The most distinctive feature of this site is a lysine held between two prolines, with a histidine directly after them, on an exposed loop of the target. The target is a catechol 2,3-dioxygenase-like lactoylglutathione lyase family enzyme from Actinomycetota, and the binder is a small helical protein of 94 residues. The structures and the changes in binding described here are all calculated by a model; none has been observed in an experiment.

Target sequence: MLATLPAFSSFSVLDIDEAAHFYGDVLGLSTSVARGMLTLTLGSGAHVLVYPKPHHEPASHTVLMFPTDDIVTTVEWARSRGVVFEMLDGVGDDGIMPANEWGPANAWFRDPSGNWLSIVGEPASDPVEGS

Starting binder sequence: GIPEAVRRLDELAEEAFRRARELAEALRSGAPLEEIEGAKKRFYAAATEFSRLYNAVKNDPEFRPYAARIKEKLDELDFLWEALFQSYYRVMTQ

A model of the two together, with the target as the first chain:
């Protein structure tokens, strides 16, 4: 049955060494390169296989999401590492799209192969009211 | 020009298909790991060169009469890479 198999997620890149530098050195993820494949070990403990693809076309969706309880600090840290955030409509000067009625705050960026990644904030929290 | 680019795309596709067959045979026959890795690199290099040239010409209006035929070759190479990489993964992780 599938539930007991050691499944993992995967996505493609154009160049494994370039990806290893980005995910390992720039983003600080735990990485392993062997036989032309890149394995990411995520903060959750999950593994992701990153593999080379000659005609890589980035997905239209986010392939990795990094949830944080402090999006401002997390985005500033990433920028200090060289991450360039996408300045989409509604994104502030800091690269953060504020939380709104449709979802939490978000900041989007790309890996060197054009794959979408995001830092995802918590939903807007209510201010503490006097009781 | 575009006719010259299309001729080169045809040549690169033929090379990439040949390299794919080499990789498939190496995997099926249980060749040494070094031979399998070499075959994979050669297929990847040829397929990558095809992809780069395709991307360079795909939006040129003069390419339009050739587009469907060349896209079929791209789709075949893309499928072969996906299938052969799965076989490669299974061999290399056993």
């Amino acid at each position: 049955m599938l539930a007991t198999l050691p499944a993992f997620s995967s996505f493609s890149v154009l160049d494994i060494d370039e990806a290893a530098h980005f995910y390992g050195d720039v983003l600080g993820l735990s990485t392993s390169v062997a036989r032309g494949m890149l394995t990411l070990t995520l903060g959750s403990g999950a593994h992701v296989l990153v593999y080379p693809k000659p005609h890589h076309e980035p997905a239209s969706h986010t392939v990795l999401m990094f949830p944080t309880d402090d999006i401002v600090t997390t985005v500033e840290w990433a920028r200090s590492r060289g991450v360039v955030f996408e300045m989409l409509d509604g994104v502030g000067d800091d690269g953060i799209m504020p939380a709104n009625e449709w979802g939490p705050a978000n900041a989007w960026f790309r890996d060197p192969s054009g794959n979408w990644l995001s830092i995802v904030g918590e939903p807007a929290s209510d201010p503490v009211e006097g009781s | 020009g575009i006719p010259e680019a299309v001729r080169r795309l045809d040549e690169l596709a033929e090379e990439a298909f040949r390299r794919a067959r080499e990789l498939a045979e190496a995997l099926r026959s249980g060749a040494p790991l070094e031979e399998i890795e070499g075959a994979k690199k050669r297929f990847y290099a040829a397929a990558t060169e095809f992809s780069r040239l395709y991307n360079a010409v795909k939006n040129d209006p003069e390419f339009r009469p050739y587009a469907a035929r060349i896209k079929e070759k791209l789709d075949e190479l893309d499928f072969l890479w996906e299938a052969l990489f799965q076989s490669y993964y299974r061999v290399m992780t056993q």

The loop is Pro52-Lys53-Pro54-His55 of the target. Beside it lie a greasy patch (Phe8, Met37, Leu49 and Tyr51) and a second charged point, Arg35. In the modelled complex the starting binder covers this surface with its second and third helices. Its Asp78 and Glu82 both pair with the target's Lys53, Tyr44 and Trp81 lie along the prolines, Phe85 and Tyr89 cover the greasy patch, and Met92 reaches Arg35. This design is the first reference, and each candidate below is a single swap made in the reference of the moment.

### Candidate 1: F85W

As a variant of the reference, F85W is predicted to be a weaker binder of the target, so the reference stands. Position 85 is on the binder's third helix, facing the greasy patch. There Phe85 touches the target's Met37, Tyr51 and Pro52, whereas Trp85 keeps only Tyr51. The larger indole probably fits this spot less well than the phenyl ring, and surface is lost despite the added size.

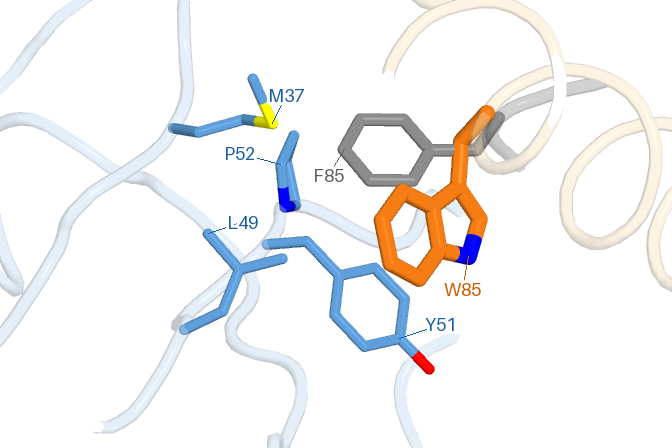
F85W on the binder, old side chain in gray and new one in orange, with the target's Met37, Leu49, Tyr51 and Pro52 in blue. The close-ups each come from a single predicted structure, whose polar contacts are dashed; a bond that most other predictions lack is treated as absent in the text.

### Candidate 2: Y44L

In simulations of the complex with the target, the Y44L variant is predicted to bind less favorably than the reference, which is kept. Tyr44, on the second helix, lies against Pro52, Lys53 and Pro54 of the target, and its side chain hydrogen-bonds to the backbone of Leu14. Leu44 retains only the contact with Pro54. Nearby, the binder's Trp81 and Phe85 both lose Pro52, though Phe85 picks up Leu49. Leucine has no polar group with which to replace the lost hydrogen bond, a likely part of the cost.

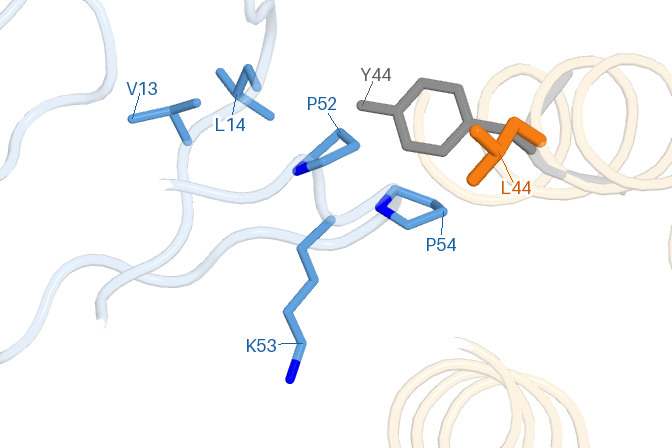
Y44L on the binder, with the target's Val13, Leu14, Pro52, Lys53 and Pro54.

### Candidate 3: L74F

Given L74F, the variant is expected to fall short of the reference in binding the target, and it is not carried forward. Leu74 sits on the third helix against the target's His55. Phe74 stays against that histidine, and its own backbone gains a hydrogen bond to it. Elsewhere the binder's Glu37 now touches Arg35 and Asp78 touches His55. On contacts alone this looks like a gain, so they do not explain the predicted loss.

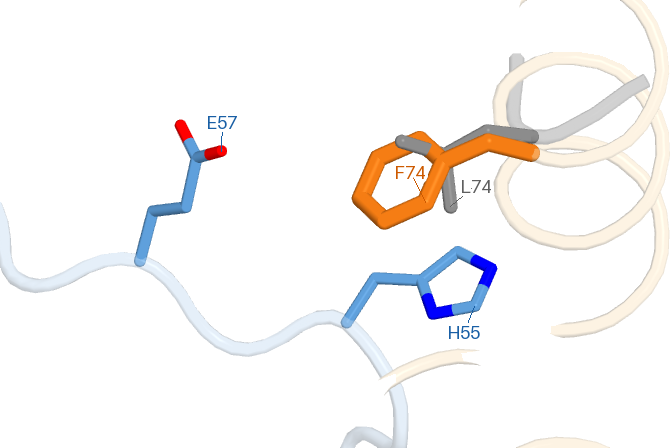
L74F on the binder, with the target's His55 and Glu57.

### Candidate 4: A47F

Introduced into the binder, A47F gives a predicted affinity that is improved, and the variant becomes the new reference. Position 47 is on the second helix, one turn on from Tyr44. Ala47 touches the target's Pro54; Phe47 keeps that contact and extends to His55. The extra nonpolar, aromatic surface over this part of the loop is a plausible source of the gain.

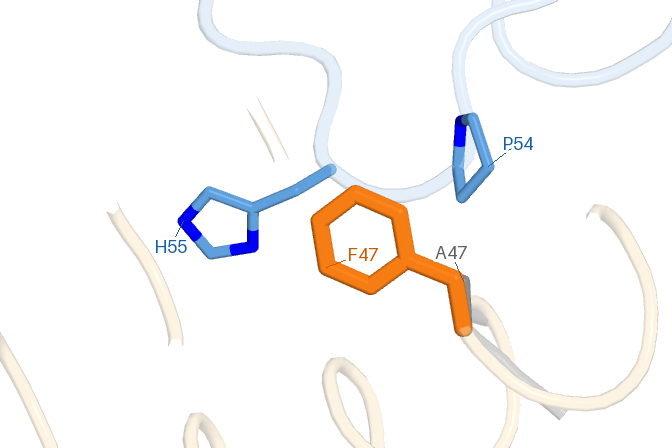
A47F on the binder, with the target's Pro54 and His55.

### Candidate 5: N55T

For N55T on the target, the model's verdict is a probable wash, and the reference, now carrying Phe47, is unchanged. Asn55 is on the second helix at the margin of the interface, where it makes only slight contact with the target's His55. Thr55 does the same. Both side chains are small and polar, and with so little contact at stake, a neutral result is unsurprising.

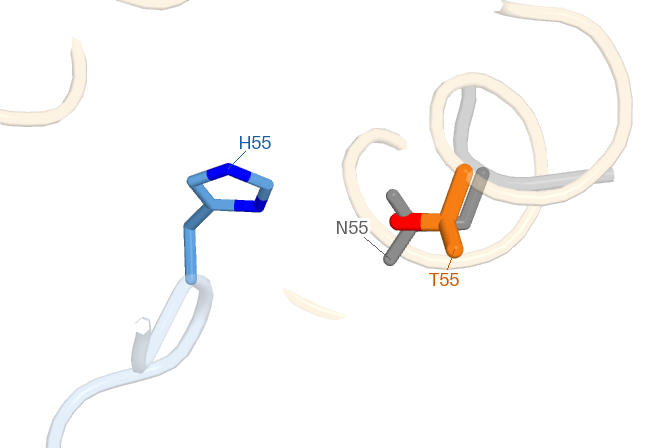
N55T on the binder, with the target's His55.

### Candidate 6: T48S

It is the T48S variant whose binding to the target is assessed here, and that binding is predicted to be stronger than that of the reference. Ser48 is therefore carried forward alongside Phe47. The position neighbors Phe47 on the second helix, but its own contact with the target's Pro54 is marginal before and after the swap. Serine is threonine without a methyl group, and nothing in the contacts shows why losing it should help.

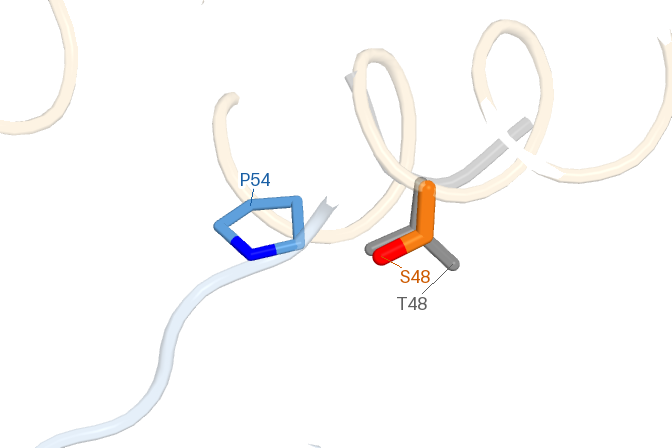
T48S on the binder, with the target's Pro54.

### Candidate 7: L23F

As a variant of the reference, L23F is predicted to be a weaker binder, and the reference is retained. Position 23 lies on the first helix, away from the target, and neither leucine nor phenylalanine there makes a lasting contact with it. The change appears at a distance: the binder's Leu33 and Glu37 both lose their contact with the target's Arg35. The bulkier ring may disturb the binder's own packing and so shift the residues that do meet the target.

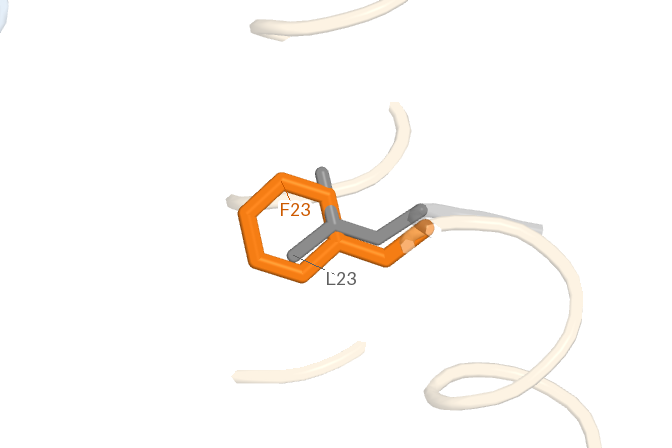
L23F on the binder, with no target residue close enough to be drawn.

### Candidate 8: K40F

In simulations of the complex with the target, the K40F variant is predicted to bind more favorably than the reference, and it takes over as the reference. Lys40, on the second helix, only grazes the target's Arg35, Gly36 and Pro52. Phe40 settles against Pro52. Around it, the binder's Ser51 gains a hydrogen bond to the backbone of Pro54, while Phe85 exchanges Pro52 for Leu49. A nonpolar ring plausibly suits the proline better than a charged lysine does.

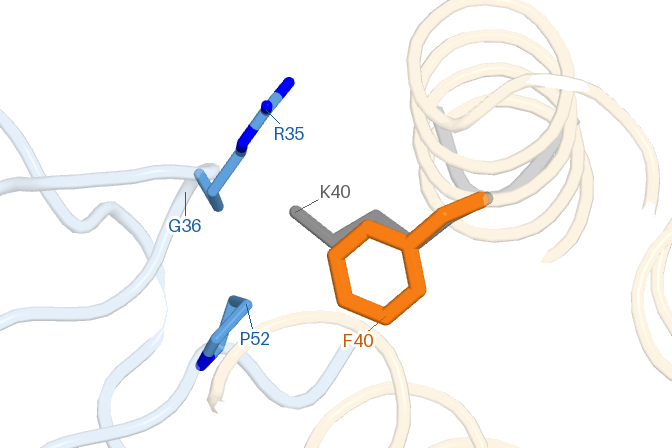
K40F on the binder, with the target's Arg35, Gly36 and Pro52.

### Candidate 9: E37D

Given E37D, the variant is expected to fall short of the reference in binding the target, so the reference, with Phe40, Phe47 and Ser48, holds. Glu37 is on the second helix, where it lies against the target's Arg35 and forms a salt bridge with it. Asp37 has the same charge but makes no lasting contact, and the binder's Leu33 loses Arg35 as well. Aspartate is one carbon shorter, and that is probably too short to reach the arginine.

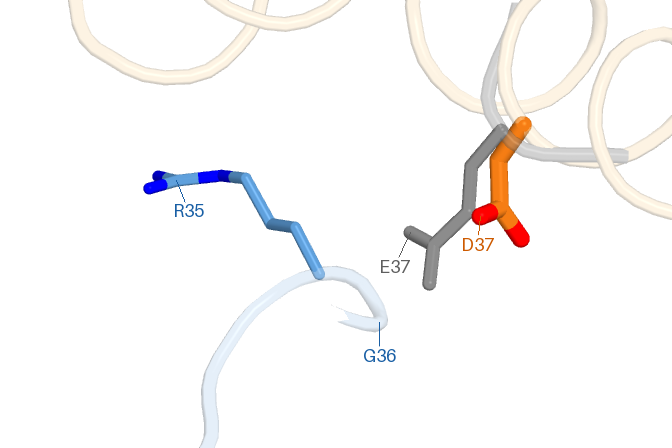
E37D on the binder, with the target's Arg35 and Gly36.

### Candidate 10: F47A

Introduced into the binder, F47A gives an affinity that is predicted to be conserved, and the reference keeps Phe47. This swap returns position 47 to its starting residue, now with Ser48 and Phe40 present. Ala47 holds Pro54 of the target but gives up His55. The same contact came with a predicted gain when phenylalanine was introduced, yet its loss costs nothing noticeable here. The value of the ring may therefore depend on its surroundings, and the contacts do not settle the matter.

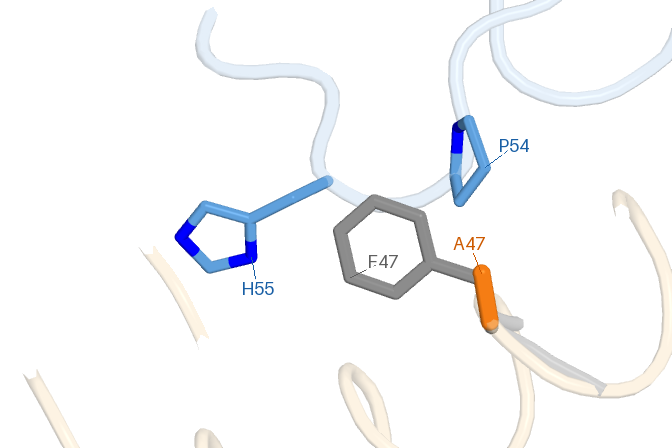
F47A on the binder, with the target's Pro54 and His55.

### Candidate 11: S48T

S48T on the target is also a probable wash by prediction, and Ser48 remains in the reference. This too restores a starting residue. Threonine, like serine, makes only marginal contact with the target's Pro54. The earlier advantage of serine does not reappear as a penalty for threonine, so any preference between the two looks weak or dependent on context.

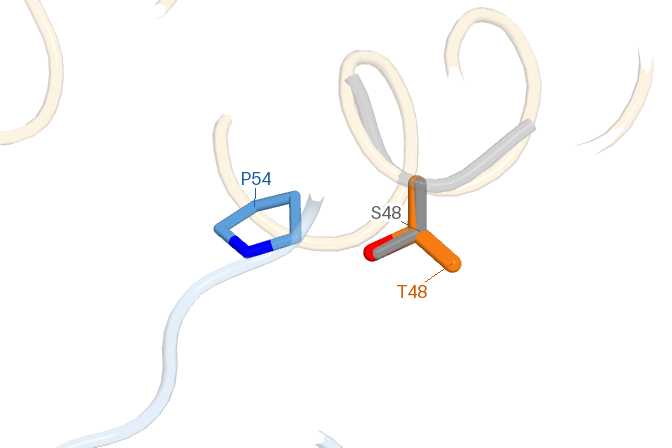
S48T on the binder, with the target's Pro54.

### Candidate 12: F85M

It is the F85M variant whose binding to the target is assessed here, and that binding is predicted to be weaker than that of the reference, which stays. In the current reference Phe85 lies against the target's Met37, Leu49 and Tyr51. Met85 keeps Met37 and Tyr51 but loses Leu49. Methionine is nonpolar too, so greasiness alone does not seem to be enough; the flat aromatic ring of phenylalanine probably fills this patch better.

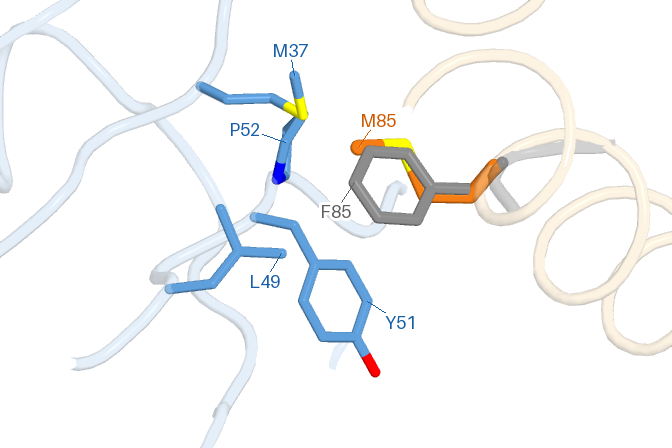
F85M on the binder, with the target's Met37, Leu49, Tyr51 and Pro52.

### Candidate 13: E82I

As a variant of the reference, E82I is predicted to be a weaker binder of the target and is set aside. Glu82, on the third helix, does two jobs: it hydrogen-bonds to the target's Tyr51, which it also touches, and it forms a salt bridge with Lys53. Ile82 merely rests against Lys53. An uncharged, nonpolar side chain can supply neither polar interaction, which probably accounts for the loss.

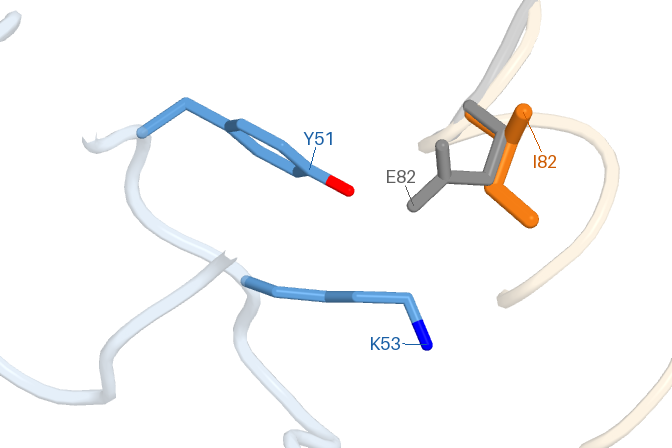
E82I on the binder, with the target's Tyr51 and Lys53.

### Candidate 14: M92L

In simulations of the complex with the target, the M92L variant is predicted to bind less favorably than the reference, and Met92 is kept. The residue is near the end of the third helix, against the target's Arg35. Leu92 holds that contact and adds one with Met37. The contact list thus grows while the predicted binding weakens, and it offers no explanation.

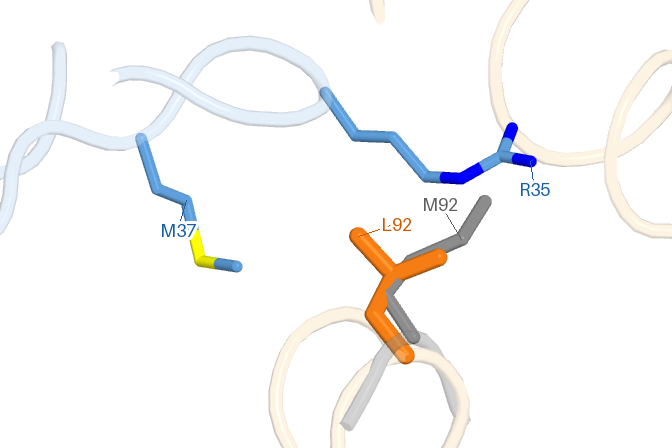
M92L on the binder, with the target's Arg35 and Met37.

### Candidate 15: Y44K

Given Y44K, the variant is expected to equal the reference in binding the target, and the reference is left as it is. Tyr44 still spans Pro52, Lys53 and Pro54 of the target and hydrogen-bonds to the backbone of Leu14. Lys44 keeps only Pro52. So many lost contacts would suggest a penalty, yet none is predicted. Leucine did worse here, though in the starting design; a polar end to the side chain may be what matters, but the contacts do not prove it.

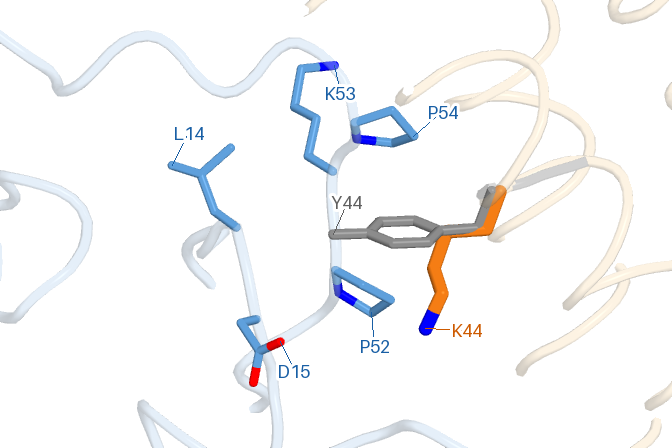
Y44K on the binder, with the target's Leu14, Asp15, Pro52, Lys53 and Pro54.

### Candidate 16: Y89V

Introduced into the binder, Y89V gives a predicted affinity that is compromised, and Tyr89 remains. From the third helix, Tyr89 touches the target's Phe8, Met37 and Leu49. Val89 reaches only Met37, although the binder's neighboring Tyr88 now touches Met37 too. Valine is nonpolar but much smaller, and probably leaves part of the greasy patch uncovered.

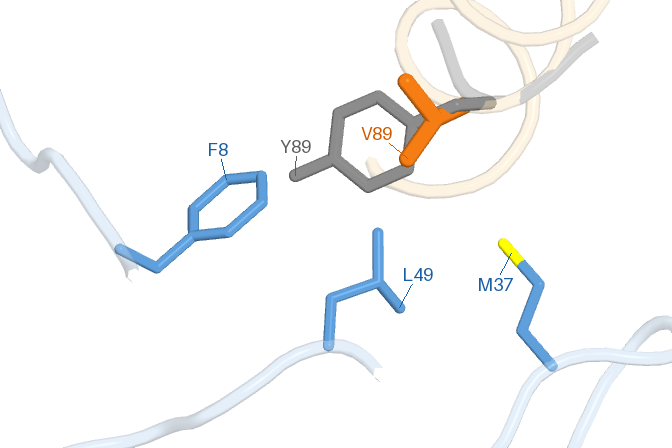
Y89V on the binder, with the target's Phe8, Met37 and Leu49.

### Candidate 17: D78R

For D78R on the target, the prediction is a probable impairment, and the reference is again unchanged. Asp78, on the third helix, forms a salt bridge with the target's Lys53. Arg78 turns instead to Glu57 of the target, and the binder's Ser51 loses its hydrogen bond to the backbone of Pro54. One salt bridge replaces another, but a positive charge now sits near Lys53, where repulsion is likely.

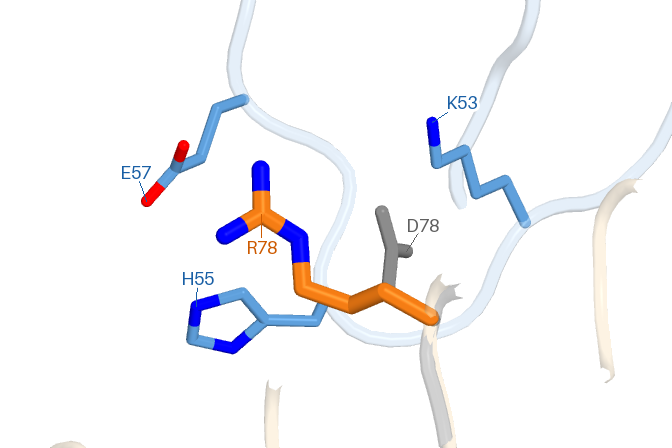
D78R on the binder, with the target's Lys53, His55 and Glu57.

### The final design and what the target wants

The best design is the reference reached with K40F, which combines Phe40, Phe47 and Ser48. It is predicted to bind far better than the starting design.

Final binder sequence: GIPEAVRRLDELAEEAFRRARELAEALRSGAPLEEIEGAFKRFYAAFSEFSRLYNAVKNDPEFRPYAARIKEKLDELDFLWEALFQSYYRVMTQ

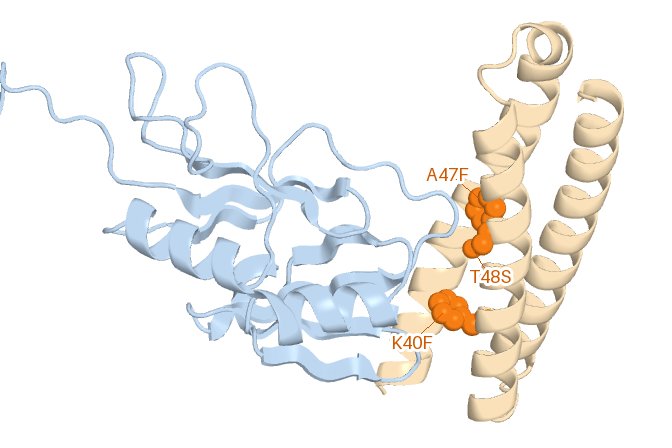
The whole final complex, with the target in pale blue, the binder in pale orange, and the side chains that differ from the start as orange spheres.

The predictions favor a binder that meets the target's Lys53 with acid. Asp78 and Glu82 both pair with it, and neither a reversed charge at 78 nor a nonpolar residue at 82 is tolerated well. Arg35 asks for acid too, but with reach: glutamate at 37 is favored over the shorter aspartate.

The greasy patch of Phe8, Met37, Leu49 and Tyr51 wants aromatic side chains of the right size. Phenylalanine at 85 is preferred to both tryptophan and methionine, and tyrosine at 89 to valine. Along the prolines, phenylalanine at 40 is favored over lysine. At 44, tyrosine and lysine come out level, while leucine, tried only in the starting design, does worse.

Other positions call for more caution. Phenylalanine at 47 and serine at 48 each help when introduced, but reverting either one later makes no clear difference, so their share in the final predicted gain is uncertain. Position 55 accepts asparagine or threonine. Leucine at 74 and methionine at 92 are best left alone, even though their replacements appear to make more contacts. Finally, the first helix deserves care: a larger side chain at 23, far from the target, is still predicted to weaken binding.